# Antibody recognition of a Gemmataceae protein

The target is a carboxypeptidase regulatory-like domain-containing protein from Gemmataceae.

Target sequence: MTNRAMTDKRPLPKALGRMLGMGLLAGLLAAVGCAGERKPIVPVRGTIRFSDGQPLPAGTTLKFEPAEGRTGTATATVEAGGSFQAIHVSGRSGVEIGKYMVQVFPPREAEKEFYKYVSREAAEGSLIAEVREGTENLQLTLPKTGRSP

Starting antibody Fv, numbered sequentially along each chain: VH: DVQLQESGPSLVKPSQTLSLTCSVTGDFVAFFERSWIRKFPGNRLEYMGFVDYRGRTGYNPSLKSRISITRDTSKNQYYLDLNSVTTEDTATYYCANYGGGYWGQGTLVTVSA VL: DIVLTQSPATLSVTPGNSVSLSCRASQSIDDDLHWYQQKSHESPRLLIKYVDYLMSGIPSRFSGSGSGTDFTLSINSVETEDFGMYFCQQSKSDPYTFGGGTKLEIK

Structure prediction before any mutation:
């Protein structure tokens, strides 16, 4: 199955550049009623690869679980080539500023290979993402183990 | 927190269509493959089918002529339709994520005249 | 369809003791064997994927072994929360199928 994941490689989606404007969130922070306690939602895009350099397969789900504080979660589907764009639990595009454990869930087609080479620690949150204003290109690397089946 | 909850009729007459809804909270239905599984009296489990993140479906061949699994991403729901039911379709129906990590509570559906 | 035969059908154990649950496939399923737990009035819970990959939140006293046609779920030092039904499930061939279950109950 890992060989099939590699055949779905694509260049970065043309839409990715159009969707990641830096100006989307600048005004929202000032308008929120409980704004002093809420974190801004900023656009978050990126790529995720295995430690051997191969992109994660299309259909992989990433969940951004808060590592600190009370931020909401966010979710992304990995596209061919390993690219992703996150959506906040509210349905808005982006992720609240904060620190996240990134949980990784393989698609059906890649599940067997994933569980063969990716440890539970790596899949469940040892991968940390820090989201700040201006986060444009989040580069994530998921460790592979040398486990034999 | 991700939650899945089944809803629909608890009693359906033979020859009718059984229609169930899975409502998803804390997650987006489009991001995971979504499945239906049922448990018959006597603890036998049957995998019924799925709809994947692109909206493609796969069905248990024993049900293929009668089953439809669909989703509505705007409502964050997915659905089971099982046509032409008989008393042998009496079971507890579960919606679940692919990989089995999240399951609904299950809903008992009785097919009886 | 691939038939999974689980034995024993019921296993009585005193907490603190260890147990092994068997699942046999009607044909080779390589390592495509998964284990679920279902307690009374609860939904199934995934314990193990692909023979020996222990899922998040599952205690380390659970482990799996086997390949091909013969598979084992082991519970080292059973705790009171472990009582319930255990099902194996194969993903080698469509349709996916489940075993008939083993009931783990207090002795």
């Amino acid at each position: 199955m890992t060989n099939r994941a590699m055949t779905d490689k694509r260049p970065l989606p043309k839409a990715l550049g159009r969707m990641l404007g830096m100006g989307l969130l600048a005004g929202l922070l000032a308008a929120v009623g409980c704004a002093g306690e809420r974190k801004p939602i900023v656009p978050v895009r990126g790529t995720i690869r295995f430690s051997d350099g191969q992109p994660l397969p299309a259909g992989t789900t990433l969940k951004f679980e808060p590592a600190e504080g009370r931020t909401g979660t966010a979710t992304a589907t990995v596209e061919a080539g390993g690219s992703f764009q996150a959506i906040h639990v509210s349905g808005r595009s982006g992720v609240e500023i904060g620190k996240y454990m990134v949980q990784v869930f393989p698609p059906r087609e890649a599940e067997k290979e994933f569980y063969k080479y990716v440890s539970r620690e790596a899949a469940e949150g040892s991968l940390i993402a820090e989201v700040r204003e201006g986060t444009e290109n989040l580069q994530l690397t998921l460790p592979k183990t040398g486990r034999s089946p | 927190d991700v939650q899945l909850q089944e809803s629909g009729p608890s009693l359906v007459k033979p020859s009718q269509t059984l229609s169930l809804t899975c409502s998803v909270t804390g997650d987006f239905v489009a991001f995971f493959e979504r499945s239906w599984i049922r448990k018959f009296p006597g603890n036998r489990l049957e995998y019924m089918g799925f709809v994947d993140y692109r909206g493609r479906t796969g069905y248990n061949p024993s049900l293929k002529s009668r089953i439809s699994i669909t989703r509505d991403t705007s409502k964050n729901q997915y659905y089971l339709d099982l046509n032409s039911v008989t008393t042998e379709d009496t079971a507890t129906y579960y919606c679940a994520n692919y990989g089995g990590g999240y399951w609904g509570q299950g809903t008992l559906v009785t097919v009886s005249a | 369809d691939i038939v999974l035969t689980q034995s024993p059908a019921t296993l009585s154990v005193t907490p603190g003791n260890s147990v092994s649950l068997s699942c046999r496939a009607s044909q080779s399923i390589d390592d495509d064997l998964h284990w679920y737990q279902q307690k009374s009035h609860e939904s199934p819970r995934l314990l193990i994927k692909y023979v020996d990959y222990l899922m998040s939140g599952i205690p380390s006293r659970f482990s799996g072994s086997g390949s091909g046609t013969d598979f084992t779920l082991s519970i080292n030092s059973v705790e009171t929360e472990d009582f319930g039904m255990y099902f194996c499930q194969q993903s080698k061939s469509d349709p996916y199928t489940f075993g008939g279950g083993t009931k783990l109950e207090i002795k």

The structures here are computer models, so every effect on binding is a prediction rather than a measurement.

## The first heavy-chain loop and the Arg108 site

The first trial is H:Phe28Leu (H: and L: mark the antibody's heavy and light chains; unprefixed residues are the target's). The phenylalanine lies against Ile87, His88, Val89 and Gly91. The mutant is predicted to bind more tightly and becomes the best design so far. The antibody repositions and leucine keeps only Ile87, so the contacts do not explain the gain.

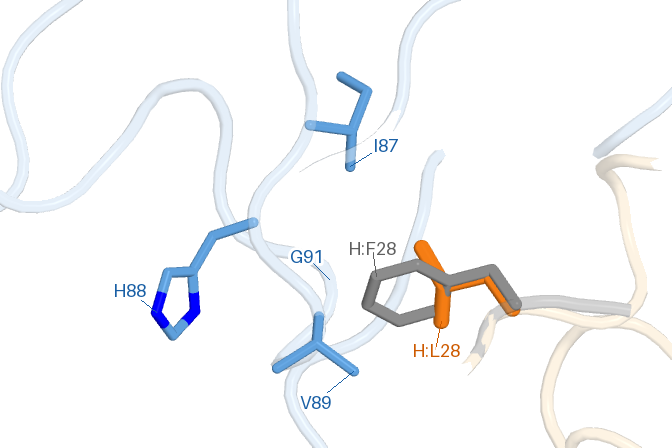
H:Phe28Leu beside Ile87, His88 and Val89, with the old side chain gray (laid onto the new pose), the new one orange and target residues blue. Dashes in these pictures mark polar contacts in a single prediction; the text goes by what most predictions agree on, which may be fewer bonds.

The second trial combines H:Asp27Asn, L:Ser56Asn and L:Tyr96Ala. The aspartate grazes the target, the serine hydrogen-bonds to Glu124, and the tyrosine both cushions and hydrogen-bonds to Arg108. Predicted binding is far looser than for the best design so far, and no reliable pose emerges. Removing the tyrosine's ring and hydroxyl is a plausible, unproven cause.

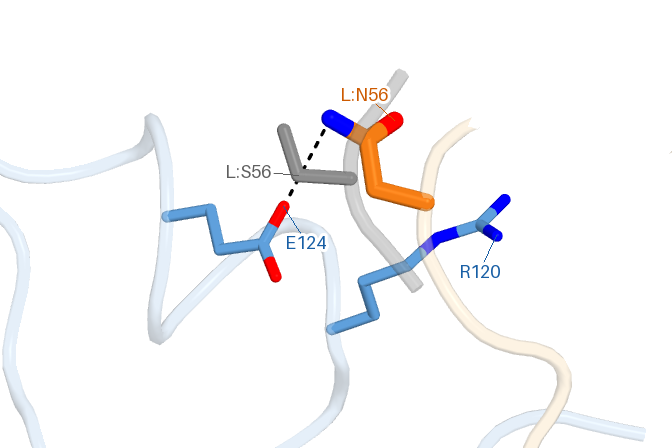
L:Ser56Asn with Arg120 and Glu124.

H:Phe32Leu and H:Phe50Ser replace rings that touch, respectively, Thr61 and Phe105, and Arg108. Modeled binding holds steady, and the pair is set aside. Leucine keeps both partners and serine hydrogen-bonds to Arg108, suggesting that neither position strictly needs a ring.

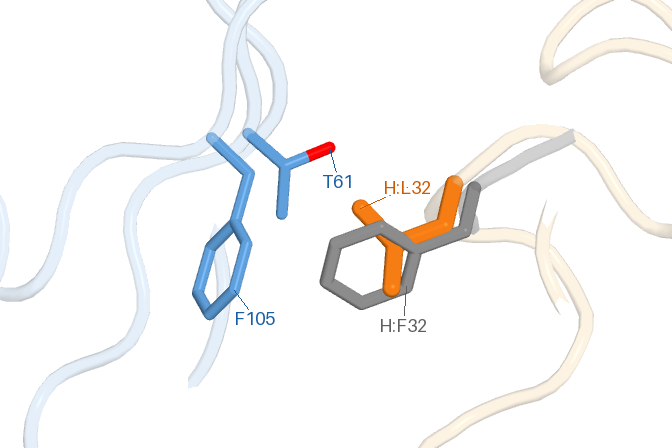
H:Phe32Leu with Thr61 and Phe105.

Next come H:Glu33Asp, H:Tyr59Leu and L:Tyr53Val. The glutamate forms a salt bridge with Arg108, and H:Tyr59 has no lasting contact. L:Tyr53 rests on Tyr115, Ser119 and Arg120 and hydrogen-bonds to the backbone of Val118 and Arg120. Together the mutations are expected to impair binding severely, and the model finds no convincing complex. Aspartate may fall short of Arg108, and valine offers neither ring nor hydroxyl.

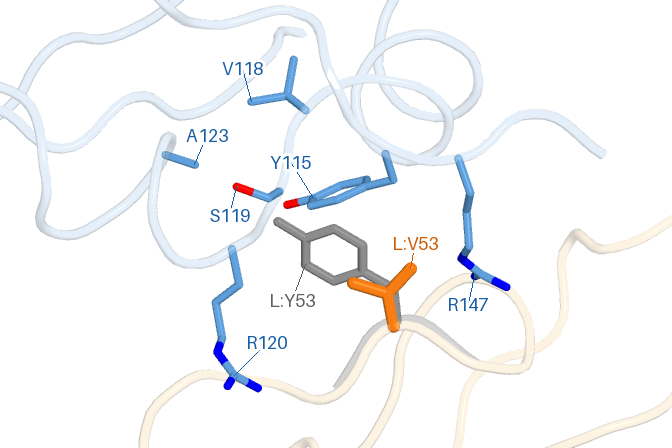
L:Tyr53Val laid onto the earlier pose, near Tyr115, Val118, Ser119 and Arg120.

## The strands around Thr61, Ile87 and Phe105

H:Phe32Ser removes the ring lying on Thr61 and Phe105, while H:Gly101Ile adds a side chain in the third heavy-chain loop, at a position without steady contact. The pair is predicted to bind more tightly and is carried forward. Serine only brushes Thr61, but isoleucine takes up Phe105. In the adjusted pose, H:Asp27 pairs with Lys63 and the H:Phe31 backbone hydrogen-bonds to Thr61 and Thr77. A smaller residue 32 may let its loop approach the strands, though the two mutations cannot be credited separately.

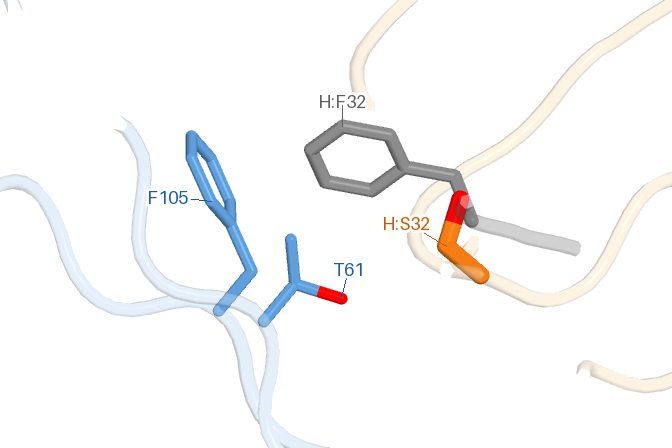
H:Phe32Ser with Thr61 and Phe105.

H:Gly26Pro alters a residue whose backbone hydrogen-bonds to Lys63. Computed binding is on par with the best design so far, so glycine stays. Proline gives up that bond and leans on Val89, perhaps an even trade.

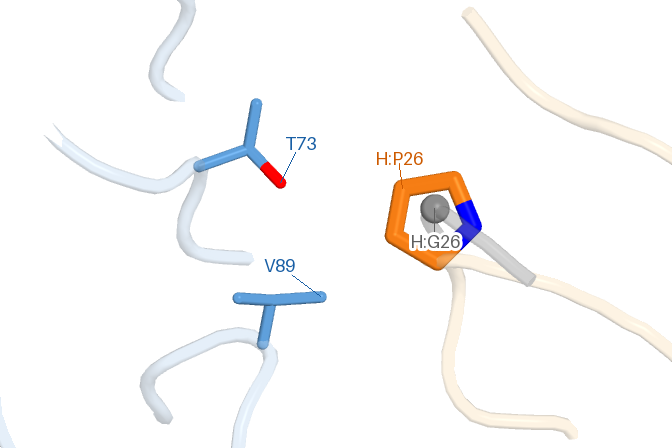
H:Gly26Pro near Thr73 and Val89.

H:Tyr98Val shortens a side chain that now sits against Thr61 and Phe105. Predicted binding deteriorates. Valine touches Arg108 instead, and that arginine loses its salt bridge to H:Glu33 and its hydrogen bond to H:Tyr47. A short, beta-branched residue seems to miss Phe105 and unsettle the neighboring polar network.

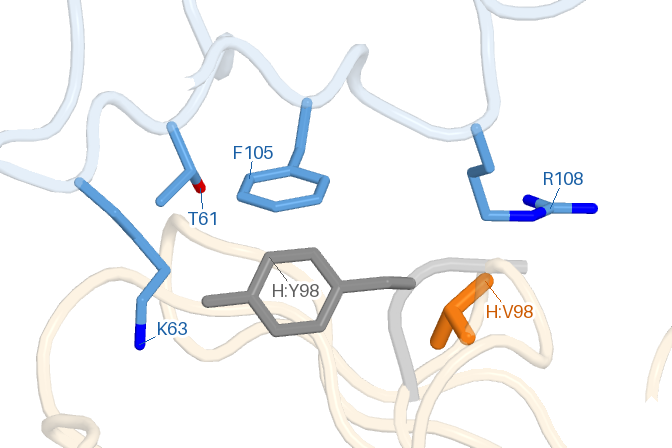
H:Tyr98Val with Thr61, Phe105 and Arg108.

H:Leu28Ser is tried with H:Ser32Phe; the leucine covers Ile87 and Val89, and the serine skims Thr61. The pair is expected to weaken binding greatly. The restored ring regains Thr61 and Phe105, but residue 28 disengages, and the Lys63 salt bridge and Thr77 backbone bond disappear. Uncovering the hydrophobic patch, crowding the loop, or both could be responsible.

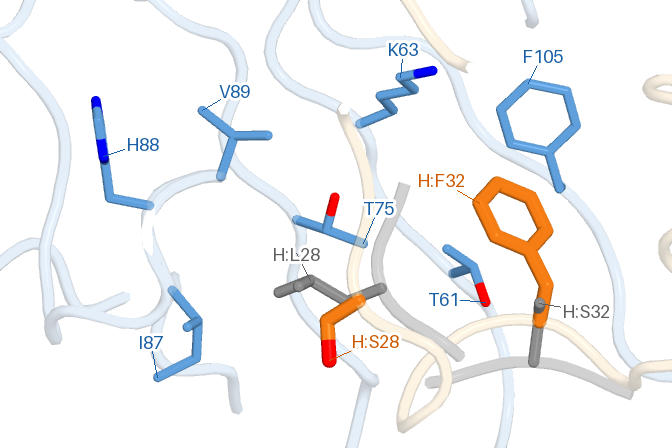
H:Leu28Ser and H:Ser32Phe with Thr61, Ile87, Val89 and Phe105.

Another trial joins H:Arg54Lys, H:Ile101Val and L:Tyr53Gly. The arginine just reaches Ala58, the isoleucine meets Phe105, and the tyrosine grips the stretch from Tyr115 to Arg120. Predicted binding is much looser than for the best design so far, with no dependable pose. The heavy-chain changes are conservative, making the deleted tyrosine side chain the leading suspect.

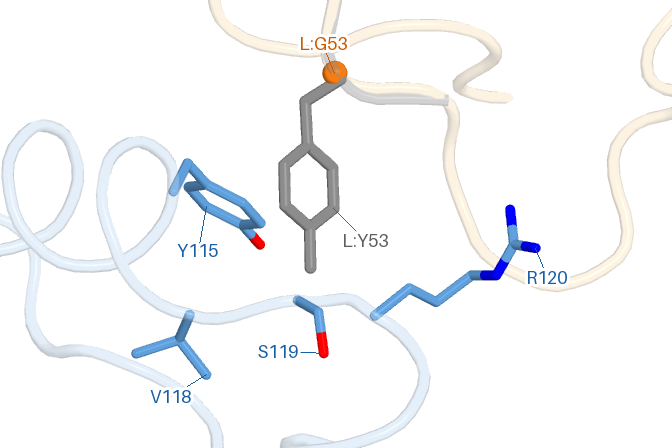
L:Tyr53Gly laid onto the earlier pose, near Tyr115, Val118, Ser119 and Arg120.

H:Leu28Phe returns the original ring to the position covering Ile87 and Val89. Modeled binding is about level with the best design so far, and leucine is retained. Phenylalanine adds Thr75 and His88 without benefit. Leucine's earlier advantage apparently depends on its surroundings, and either hydrophobic residue serves here.

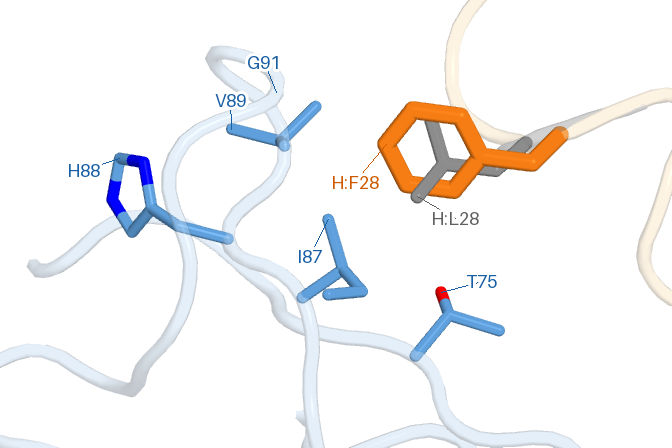
H:Leu28Phe with Thr75, Ile87, His88 and Val89.

## The surface from Pro106 to Lys112

H:Phe31Ala, H:Tyr98Leu and H:Gly99Arg arrive together. The phenylalanine touches Thr75 and Ile87, the tyrosine touches Thr61 and Phe105, and the glycine lies at the edge of Glu111. Predicted binding improves, and all three enter the best design so far. Alanine preserves the backbone bonds to Thr61 and Thr77, which need no ring, and leucine still reaches Phe105. Arginine lies along Arg108, hydrogen-bonds to the Pro106 backbone and forms a salt bridge with Glu111. These new bonds offer a likely explanation, although no mutation is tested alone.

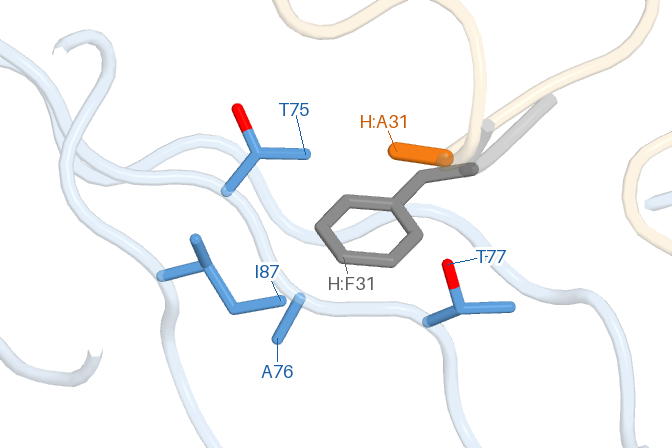
H:Phe31Ala with Thr75, Thr77 and Ile87.

H:Arg99Phe changes only that partner of Pro106, Arg108 and Glu111. It is expected to impair binding. The ring contacts Pro107, Arg108 and Glu111 but supplies neither polar bond, and the altered pose also breaks the salt bridge from L:Asp31 to Lys112. Charge and hydrogen bonding appear to matter more here than bulk.

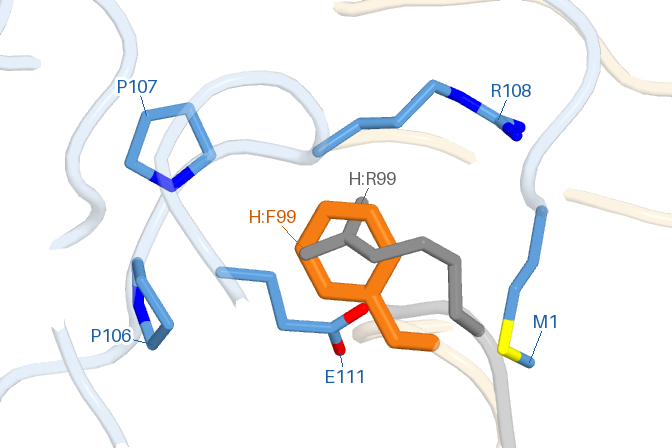
H:Arg99Phe with Pro106, Pro107, Arg108 and Glu111, the old binder laid onto the new pose.

H:Tyr53Arg, L:Tyr50Ala and L:Tyr53Met replace three tyrosines. H:Tyr53 covers Gly59 and Thr77; L:Tyr50 hydrogen-bonds to Glu111 and the Lys112 backbone while touching Tyr115; L:Tyr53 binds the backbone from Val118 to Arg120. The variant is predicted to bind far more loosely, and its placement is uncertain. Neither light-chain replacement can reproduce tyrosine's side-chain hydrogen bonding, though blame cannot be apportioned.

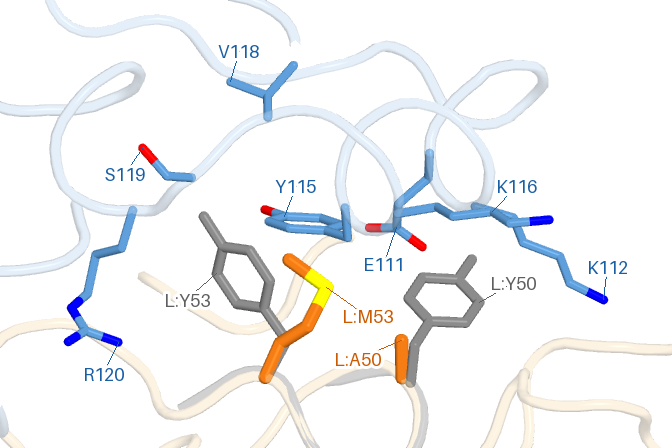
L:Tyr53Met and L:Tyr50Ala laid onto the earlier pose, near Glu111, Lys112, Tyr115 and Arg120.

H:Tyr53Pro and L:Asp31Ser alter the ring on Gly59 and Thr77 and a salt-bridge partner of Lys112. Computed binding is looser than for the best design so far. Proline keeps only Thr77, and serine scarcely meets Lys112. Either reduced coverage or the missing charge could account for the decline.

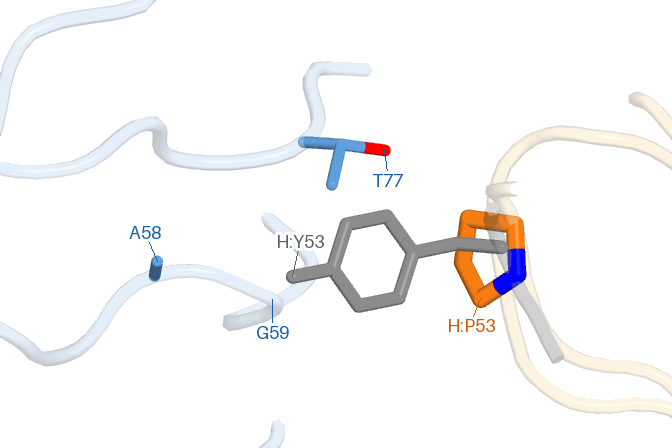
H:Tyr53Pro with Gly59 and Thr77.

## The light chain along Tyr115 to Glu124

L:Ser56Asn now appears alone, at a serine that touches Arg120 and hydrogen-bonds to Glu124. Predicted binding holds steady, and serine remains. Asparagine contacts both residues without the hydrogen bond, so that bond seems dispensable. This points to the other mutations as the likelier cause of the second trial's loss.

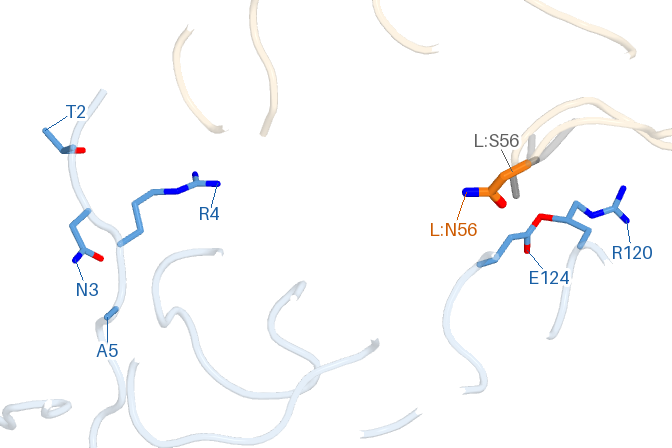
L:Ser56Asn with Arg120 and Glu124.

H:Leu28Tyr, L:Asp32Gln and L:Tyr53His change the contact with Ile87 and Val89, another salt bridge to Lys112, and the ring beside Tyr115. They are expected to impair binding severely. The new tyrosine keeps only Ile87, glutamine grazes Lys112, and histidine makes just glancing contact with Arg120 and Glu121. Loosening two light-chain attachments at once may explain the size of the loss.

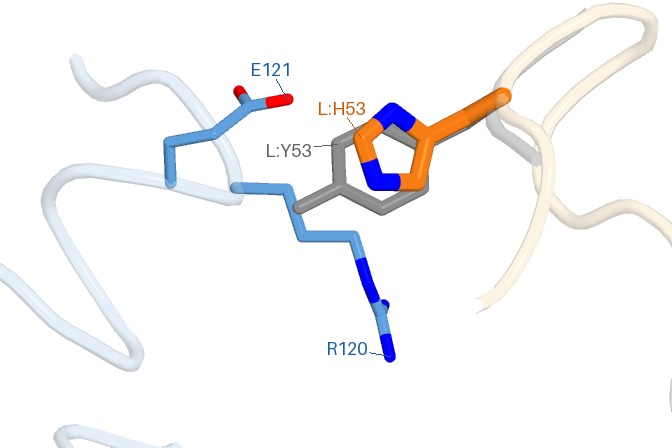
L:Tyr53His with Arg120 and Glu121, the old binder laid onto the new pose.

H:Gly26Glu and L:Tyr53Trp replace the glycine bonded to Lys63 and the tyrosine bonded to the backbone from Val118 to Arg120. The pair is predicted to bind more loosely than the best design so far. Tryptophan keeps the packing and adds Ala123, but retains only the Val118 bond. Glutamate hardly touches Val89, and its loop rearranges, taking H:Leu28 off Ile87 and Val89. Either site could be at fault.

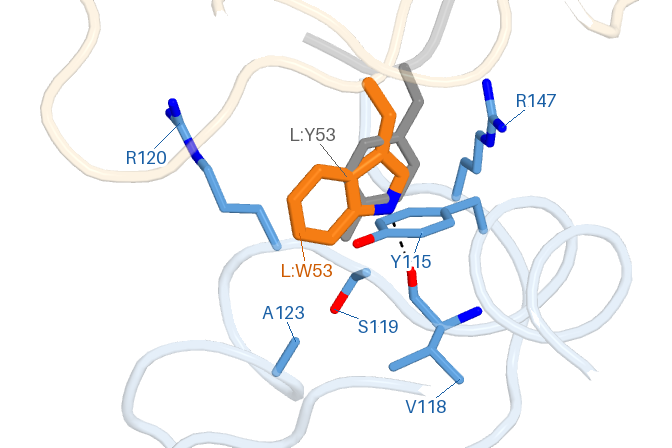
L:Tyr53Trp with Tyr115, Val118, Ser119, Arg120 and Ala123.

## What the target asks of a binder

The best design overall comes from the eleventh trial and carries H:Phe28Leu, H:Phe31Ala, H:Phe32Ser, H:Tyr98Leu, H:Gly99Arg and H:Gly101Ile. Its interface is confidently modeled, and its predicted binding is far stronger than that of the starting antibody.

Final sequence: VH: DVQLQESGPSLVKPSQTLSLTCSVTGDLVAASERSWIRKFPGNRLEYMGFVDYRGRTGYNPSLKSRISITRDTSKNQYYLDLNSVTTEDTATYYCANLRGIYWGQGTLVTVSA VL: DIVLTQSPATLSVTPGNSVSLSCRASQSIDDDLHWYQQKSHESPRLLIKYVDYLMSGIPSRFSGSGSGTDFTLSINSVETEDFGMYFCQQSKSDPYTFGGGTKLEIK

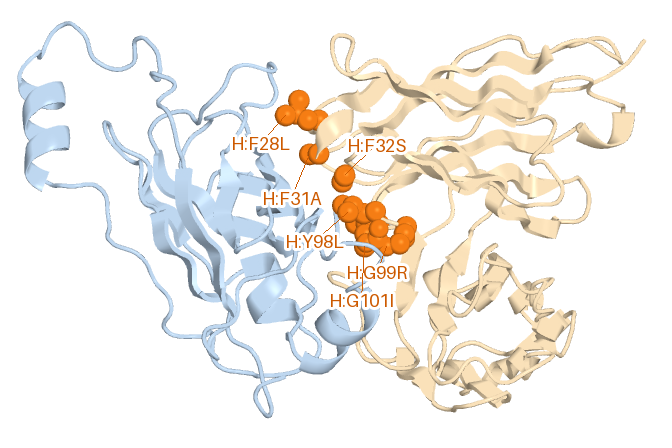
The final complex, with the target pale blue, the binder pale orange and side chains that differ from the start as orange spheres.

Along the target's strands, the predictions favor a hydrophobic residue at H:28 for Ile87 and Val89, small residues at H:31 and H:32 beside Thr61, and leucine at H:98 for Phe105. H:Ile101 belongs to a favorable pair but has no steady contact in the final model.

At the charged center, they favor arginine at H:99 for Glu111 and the Pro106 backbone. The best design also keeps H:Glu33, H:Tyr47 and L:Tyr96 around Arg108, L:Lys49 and L:Tyr50 at Glu111, and L:Asp31 and L:Asp32 at Lys112. Beyond these, the predictions favor tyrosine at L:53, whose ring and hydrogen bonding suit Tyr115 and the nearby exposed backbone. Every variant replacing it fares worse in the models, though each also carries other mutations.

H:26 and L:56 tolerate some change. The predictions argue against valine at H:98, phenylalanine at H:99, and combinations that strip away the light-chain tyrosines or neutralize the partners of Lys112.